The target was a PapB/FocB family transcriptional regulator of fimbrial expression, from Enterobacteriaceae.

Target sequence: METFKFTCKKNIKPGSIYHDQLMLLAELAKINSERVISALDDHLVNGMSRKDACKKNEVSQGYLSLSLRRIFHANELITQIIKYYTKDNME

Starting antibody Fv: VH: QVQLVQSGAEVKKPGASVKVSCKASGYTSRINSIHWVRQAPGQGLEWMGRIYLNRNFIKYAPRLQDRVTMTRDTSTSTVYMELSSLRSEDTAVYYCARYDLLSEKYYWGQGTTVTVSS VL: DVVMTQSPLSLPVTLGQPASISCKSSQSLLNYYGLSLLHWFQQRPGQSPRRLIYKVSNRASGVPDRFSGSGSGTDFTLKISRVEAEDVGVYYCMQSKGSVNTFGQGTRLEIK

Folding the sequences together gives this model.
């Protein structure tokens, strides 16, 4: 993909996405825990470390890791699906 | 069809609390949010926080987080903003604004005037 | 704490002439994807605010094409190509990059 529109690789870097983007990803990934969503927001949107996000939100690091994998999977599916809608990927 | 109707004007004394309601009609999803924004007389807009209509996920402006509480009543599609320990500086018009993330549209309430005076 | 700084704060404009409002953020609003979550709101006298421009340059529904937005990162501009009487009001930029949103101070546009 030649543009920077939604070109994120496998892992979403800390602080790299918008709050509204996270809320969409969480909905797609069926993440419903308010504590986990808050930890994901602190980590992915606001750039807090995974350890600190877990401590602040009272979420286990294992549970955050599982939730992150689900977010990353949803994000990867989107990067493939978007190819059917954009000029740069339909050619 | 989305409409936001806010509760009526309030006059409060310093040190009291005020609770403003915002009733949202129409379709509601888990990703629709209500923002609270206030405007002191002759001043600009100040973002106070955001609450999601169909989940209890809330973010407060850091300057207000010790005094503001946002809640919801899903049975009436109503959100509430409560501001405690009122000061004269809290005299303002308080707006609720619904943000529909899928349509990327804002819908604004009519505003609620809160006056804090001795 | 992202501080949004607008200039000018007061903007008298002759009817039919262009107007330009600057908004600067204390931090870059860019993400790794090159998007800037910067929005513009208009508040006419005695009314609730309404959104004019979202994501830097996209006009909201019902906003005339004489309004345009541009910029990236820390520097953003709202332009009105030909000011009309109905454009009187206060204009605010707002950032929504992080979980906490912040408004600029506002720019009061008046017909001189």
């Amino acid at each position: 993909m030649e543009t920077f529109k939604f070109t994120c690789k496998k892992n979403i870097k800390p602080g790299s996405i918008y709050h509204d983007q996270l809320m969409l990803l969480a909905e797609l990934a069926k993440i419903n825990s308010e504590r986990v969503i808050s930890a994901l927001d602190d980590h992915l949107v606001n750039g807090m470390s995974r350890k600190d996000a877990c401590k602040k939100n009272e979420v286990s690091q294992g549970y955050l890791s599982l939730s992150l994998r689900r977010i990353f999977h949803a994000n990867e599916l989107i990067t493939q699906i978007i190819k059917y809608y954009t000029k740069d990927n339909m050619e | 069809q989305v409409q936001l109707v806010q509760s009526g004007a309030e006059v409060k004394k310093p040190g009291a609390s005020v609770k403003v309601s915002c009733k949202a009609s129409g379709y509601t999803s888990r990703i629709n949010s209500i923002h609270w924004v206030r405007q002191a007389p002759g001043q600009g807009l100040e973002w106070m926080g955001r609450i999601y209509l169909n989940r209890n996920f809330i973010k407060y402006a850091p300057r207000l987080q010790d005094r503001v509480t946002m809640t919801r009543d899903t049975s009436t599609s109503t959100v509430y903003m409560e501001l405690s320990s009122l000061r004269s500086e809290d005299t303002a018009v308080y707006y609720c604004a619904r943000y529909d993330l899928l349509s990327e549209k804002y819908y604004w309430g009519q505003g609620t005037t809160v006056t804090v005076s001795s | 704490d992202v501080v949004m700084t607008q200039s000018p704060l007061s903007l008298p404009v002759t009817l039919g002439q262009p107007a330009s409002i600057s908004c600067k953020s204390s931090q870059s609003l860019l993400n790794y994807y090159g998007l800037s979550l910067l929005h513009w709101f208009q508040q006419r006298p005695g009314q609730s605010p309404r959104r004019l421009i979202y994501k830097v340059s996209n006009r909201a529904s019902g906003v005339p094409d004489r309004f345009s937005g541009s910029g990236s990162g820390t520097d953003f501009t709202l332009k009105i190509s030909r000011v009309e009487a109905e454009d009187v009001g206060v204009y605010y930029c707002m950032q929504s990059k992080g979980s906490v949103n912040t408004f600029g101070q506002g720019t009061r546009l008046e017909i001189k």

The site ran from a loop carrying S16 and Y18 onto helices, where nonpolar M23, L24 and I37 lay among acidic D20, E27 and D41. Binder residues are marked heavy or light, unmarked residues are the target's, and numbering is sequential along each chain. All structures and binding changes were computed, not measured. Each variant was built on the baseline, the best design up to that point, and its swaps were kept only where stated.

The first variant swapped Y to N at light position 33 (CDR-L1) and S to L at light position 99 (CDR-L3). The tyrosine had touched F4, and the serine had hydrogen-bonded to D41 and N46. Against the baseline, predicted binding was a tie. The asparagine found no steady partner, while the leucine lay against H19, S38 and D41, perhaps offsetting the lost bonds.

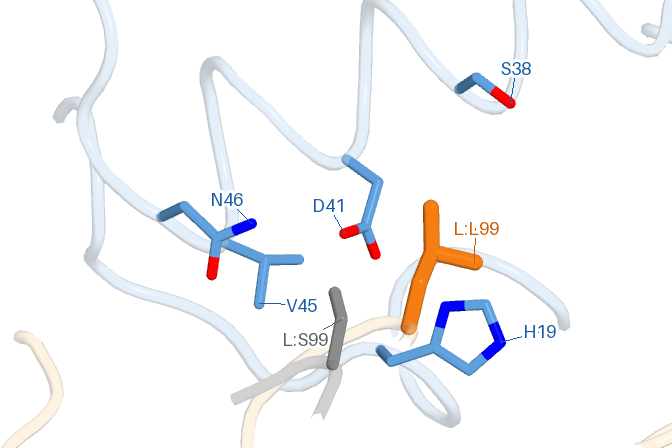
S to L at light position 99 near target H19, D41 and N46, with the old side chain gray, the new orange and the target blue. The close-ups each come from a single predicted structure, whose polar contacts are dashed; some don't hold up in repeat predictions, and the text doesn't count them.

Next came R to Q at heavy position 30 (CDR-H1) and S to K at light position 99, replacing an arginine paired with E27 and the serine bonded to D41 and N46. Together they severely impaired predicted binding. The complex could not be modelled reliably, leaving the cause unclear.

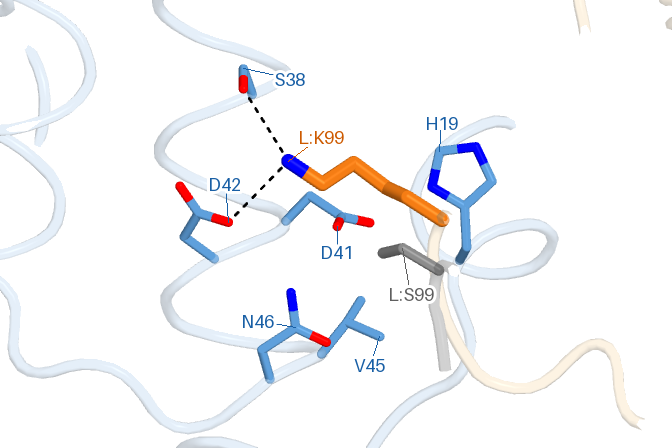
S to K at light position 99, near target D41, D42 and N46.

In CDR-L1, Y to F at light position 32 and L to Y at light position 37 changed residues resting on S16 and Y18, respectively. The computed call was neutral. Both contacts survived and the phenylalanine added K13, suggesting some tolerance along this loop.

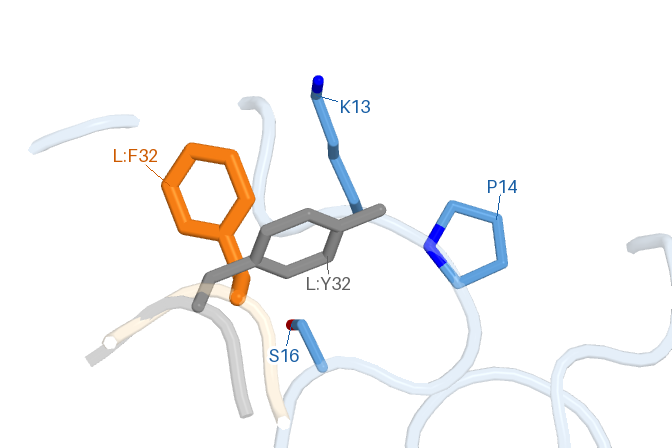
Y to F at light position 32, near target K13 and S16.

In CDR-H2, R to Y at heavy position 50 accompanied R to H at heavy position 55. The former arginine had bonded to H19, while the latter had touched M23 and salt-bridged E27. The predicted consequence was little difference. Tyrosine kept the H19 bond, and histidine met M23 and I37 while hydrogen-bonding to E27, so each plausibly covered the old role.

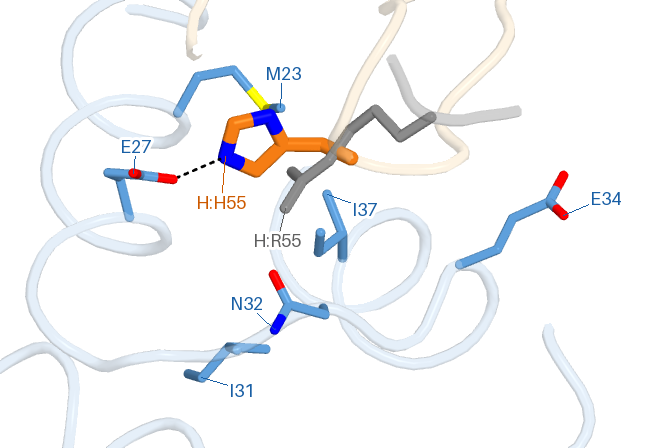
R to H at heavy position 55, near target M23, E27 and I37.

Swapping L to P at heavy position 101 (CDR-H3) and L to M at light position 37 replaced one leucine against D20 and L24 and another against Y18. The predicted advantage went to the variant, which became the baseline. Proline retained D20, methionine retained Y18, and heavy R50 gained a salt bridge to D20. Proline may have stiffened its loop usefully, though neither swap was tested alone.

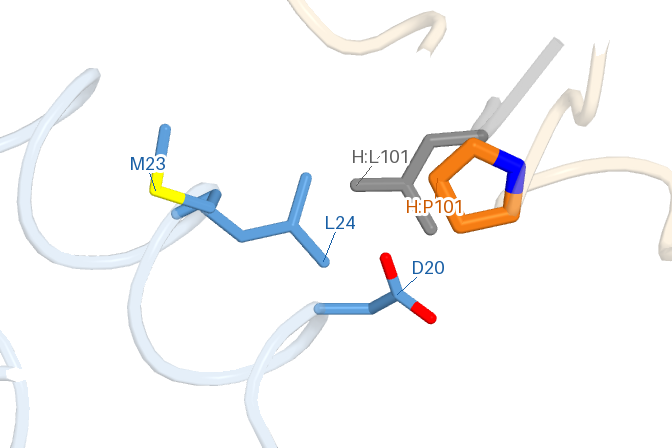
L to P at heavy position 101, near target D20 and L24.

Another variant combined R to Y at heavy position 55, which had held M23 and E27, with M to V at light position 37, which had touched Y18. The pair impaired modelled binding. Valine still reached Y18, but tyrosine lost a bond to the M23 backbone and offered E27 only a hydrogen bond. Since histidine had been tolerated without that salt bridge, bridges lost elsewhere, to D20 and D42, may have contributed.

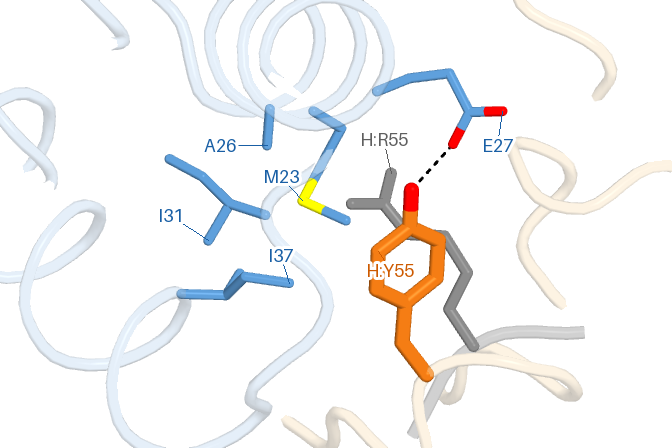
R to Y at heavy position 55, near target M23, E27 and I37.

A single swap, R to K at heavy position 30, replaced the arginine that bridged to E27 and bonded to N32. The call on predicted binding was unfavorable. Lysine touched both but formed no salt bridge, suggesting that charge alone could not replace arginine's reach and forked tip.

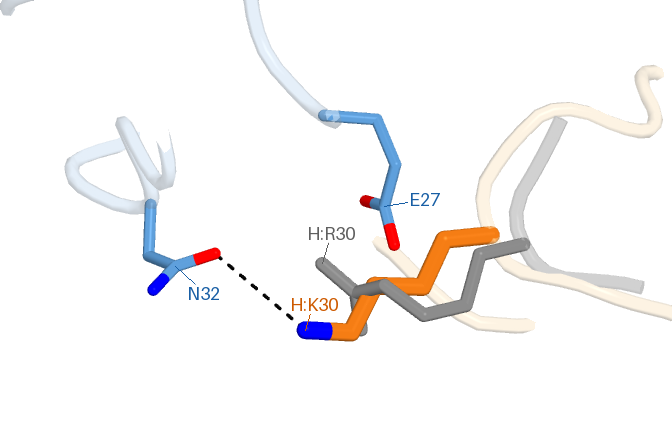
R to K at heavy position 30, near target E27 and N32.

The swap of L to E at light position 35 (CDR-L1) changed a residue that lay against Y18 and made a backbone hydrogen bond with it. The result was a predicted gain, and this became the baseline. Glutamate hydrogen-bonded to Y18, and light Y33 settled against that ring. A polar partner apparently suited Y18 while neighbors supplied the packing.

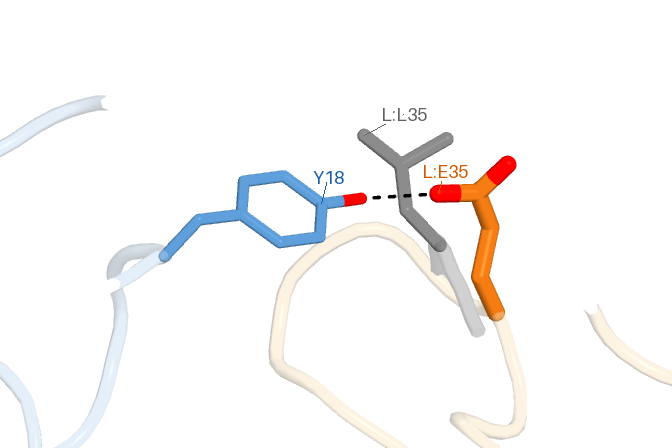
L to E at light position 35, near target Y18.

Then came N to L at heavy position 56 (CDR-H2), where asparagine had touched E34 and bonded to the N32 backbone. The baseline held a large predicted advantage. Leucine kept the E34 contact, but its side chain could not hydrogen-bond, which probably removed an anchor.

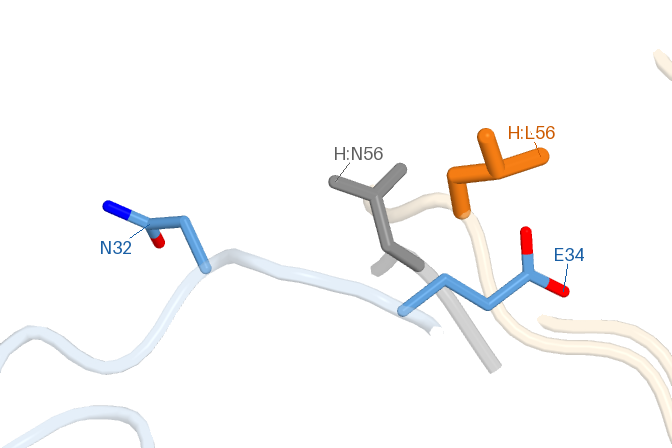
N to L at heavy position 56, near target N32 and E34.

With R to K at heavy position 55, lysine replaced an arginine that both lay against and bonded to M23 and E27. This sharply impaired predicted binding. The E27 salt bridge survived, but the M23 backbone bond and the packing against E27 did not, so shape seemed to matter beyond charge.

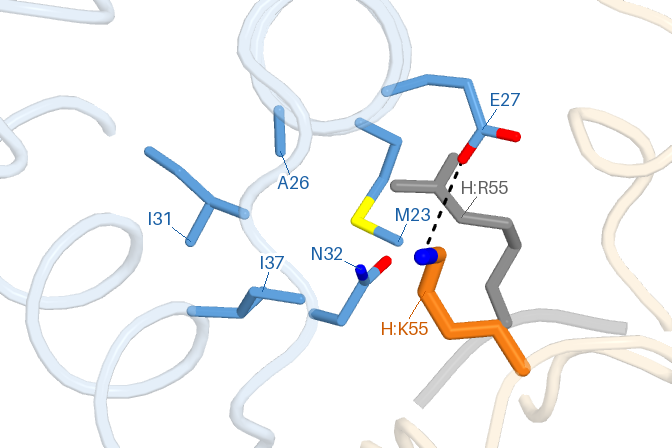
R to K at heavy position 55, near target M23 and E27.

The following variant paired P to L at heavy position 101 with Y to L at light position 33. Proline had touched D20, while tyrosine had met Y18 and bonded to Q21. The computed call was strongly unfavorable. The binder shifted, with heavy L101 regaining L24 and light L33 only grazing the target. Losing either the tyrosine's contacts or the proline's rigidity could have been responsible.

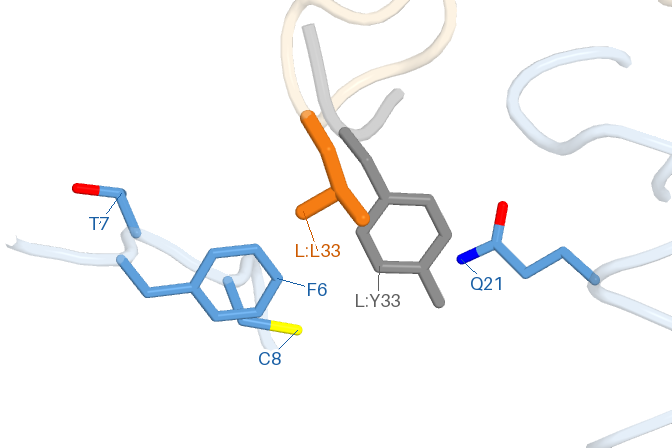
Y to L at light position 33, near target T7, C8 and Q21, with the old binder laid onto the new pose.

Swapping Y to Q at heavy position 99 (CDR-H3) and N to Y at light position 31 (CDR-L1) replaced a tyrosine that brushed D20 and an asparagine bonded to Y18. A large predicted loss followed. Glutamine bonded to D20 and the new tyrosine to Q21, but these apparently could not offset lost bonds, including the asparagine's.

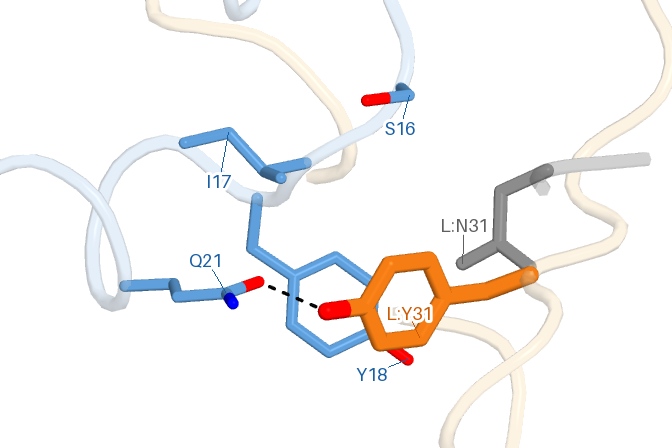
N to Y at light position 31, near target I17, Y18 and Q21.

Next, I to F at heavy position 31 (CDR-H1) came with A to D at light position 60 (CDR-L2). Isoleucine had touched L24, and alanine had no lasting target contact. Predicted binding favored the variant, making it the baseline. Phenylalanine spanned L24 and E27, while aspartate found no partner. The ring's broader surface was the likelier cause, although the swaps were not separated.

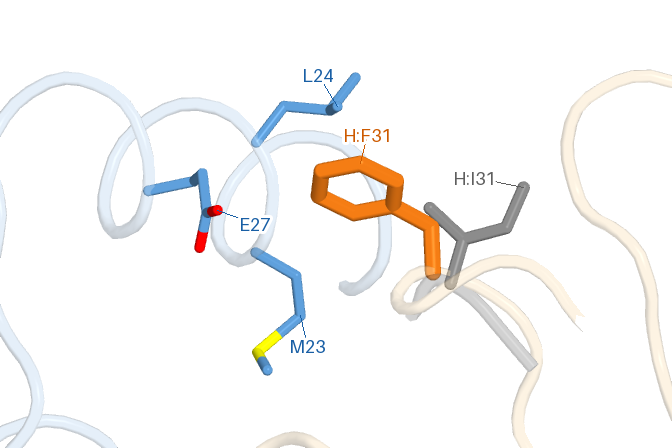
I to F at heavy position 31, near target L24 and E27.

In CDR-H2, R to I at heavy position 55 and I to S at heavy position 58 replaced the arginine holding M23 and E27 and an isoleucine skimming E34 and S38. Together they impaired computed binding. The new isoleucine met M23, A26 and I37, while serine stayed peripheral. Nonpolar packing seemingly did not repay the lost polar bonds.

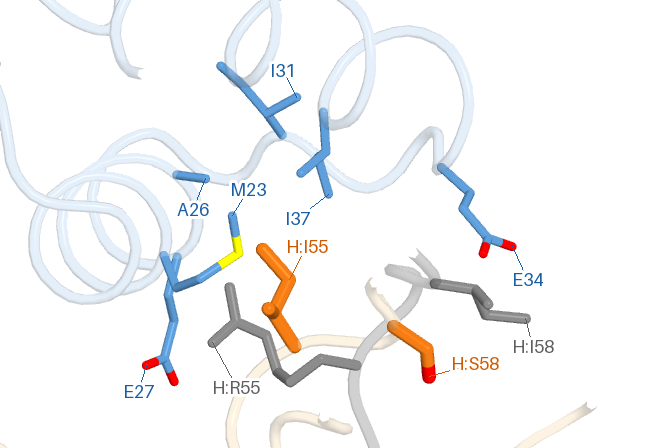
R to I at heavy position 55 and I to S at heavy position 58, near target M23, E27 and E34.

Another pairing was I to K at heavy position 58, on the fringe near E34, and Y to T at light position 32, which had rested on G15 and S16. The predicted effect was neutral. Lysine scarcely reached E34, and threonine touched S16 and bonded to its backbone, perhaps compensating for the missing ring.

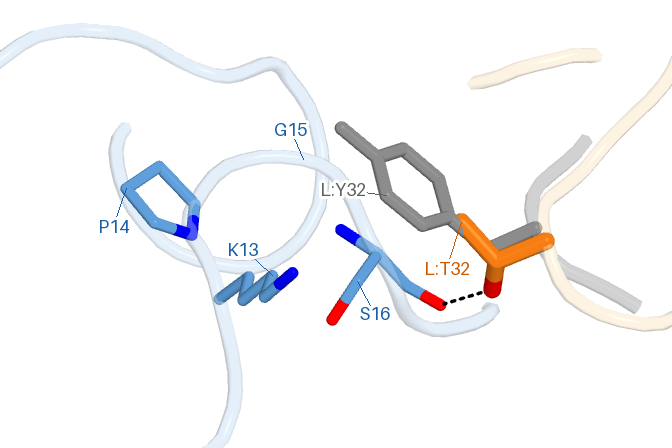
Y to T at light position 32, near target G15 and S16.

On its own, N to V at light position 31 replaced the asparagine that touched and hydrogen-bonded to Y18. The modelled consequence was a large loss. Valine lay against I17 and Y18 without that bond, as tyrosine had, pointing to a need for the polar amide.

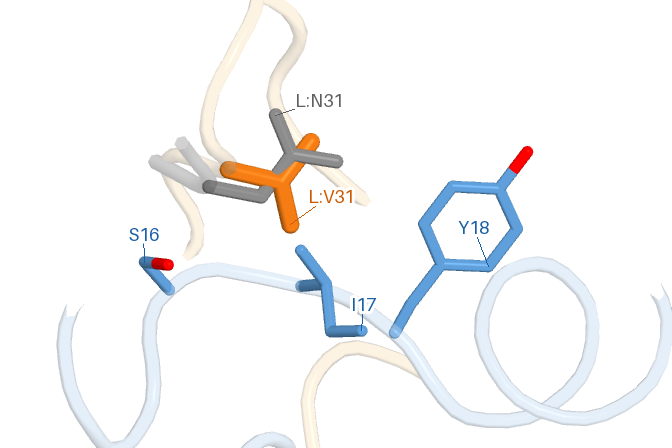
N to V at light position 31, near target I17 and Y18, with the old binder laid onto the new pose.

The swaps N to A at heavy position 32 (CDR-H1) and G to L at light position 98 (CDR-L3) changed an asparagine without steady target contacts and a glycine grazing H19, V45 and N46. The predicted advantage lay overwhelmingly with the baseline. No reliable complex emerged, so contacts offered no explanation, though either swap might have distorted its loop.

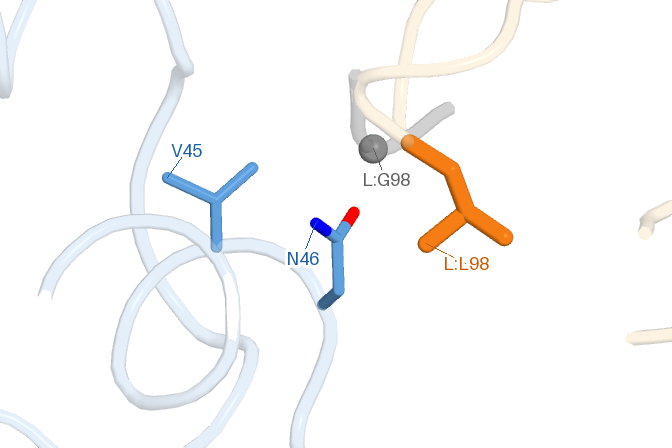
G to L at light position 98, near target V45 and N46.

Swapping Y to K at heavy position 52 (CDR-H2) and R to K at heavy position 55 replaced a tyrosine bonded to H19 and D20 and the arginine holding M23 and E27. This greatly impaired predicted binding, and the binder could not be placed with confidence. Lysine at heavy position 55 had been damaging alone, so the other swap's share remained unknown.

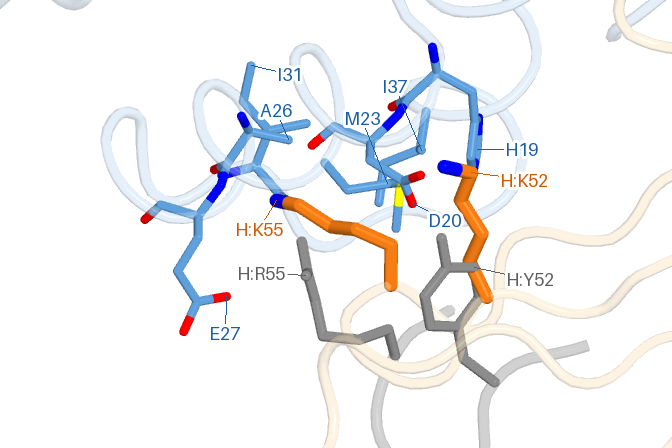
Y to K at heavy position 52 and R to K at heavy position 55, near target H19, D20 and E27, with the variant laid onto the earlier pose.

The best design carried heavy F31 and P101 with light E35, M37 and D60, and its predicted binding was far better than the start's.

Final sequence: VH: QVQLVQSGAEVKKPGASVKVSCKASGYTSRFNSIHWVRQAPGQGLEWMGRIYLNRNFIKYAPRLQDRVTMTRDTSTSTVYMELSSLRSEDTAVYYCARYDPLSEKYYWGQGTTVTVSS VL: DVVMTQSPLSLPVTLGQPASISCKSSQSLLNYYGESMLHWFQQRPGQSPRRLIYKVSNRDSGVPDRFSGSGSGTDFTLKISRVEAEDVGVYYCMQSKGSVNTFGQGTRLEIK

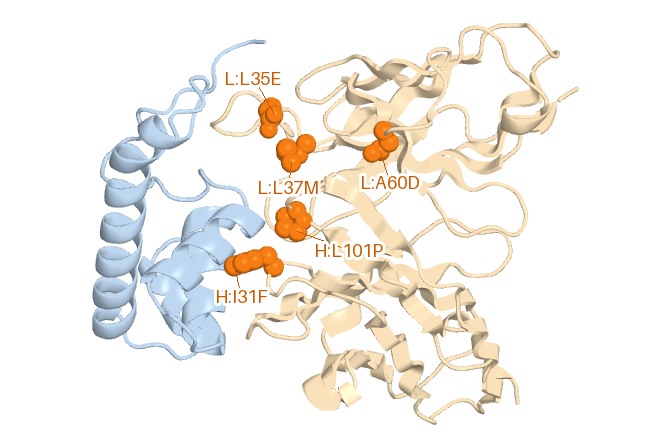
The final complex, with the target pale blue, the binder pale orange and changed side chains as orange spheres.

Overall, the predictions favored precise polar contacts surrounded by packing. On the helices, single swaps supported arginine at heavy positions 30 and 55, facing E27, and asparagine at heavy position 56, facing the N32 backbone. At Y18, they supported asparagine at light position 31 and glutamate at light position 35. Paired swaps suggested, less firmly, aromatic rings at heavy position 31 and light position 33, and proline at heavy position 101. Heavy R50, Y52, F57 and K59 completed the modelled interface, while light position 32 and heavy position 58 tolerated change. The predictions argued against exchanging the E27-facing arginines for lysine, or the hydrogen-bonding asparagines for nonpolar side chains.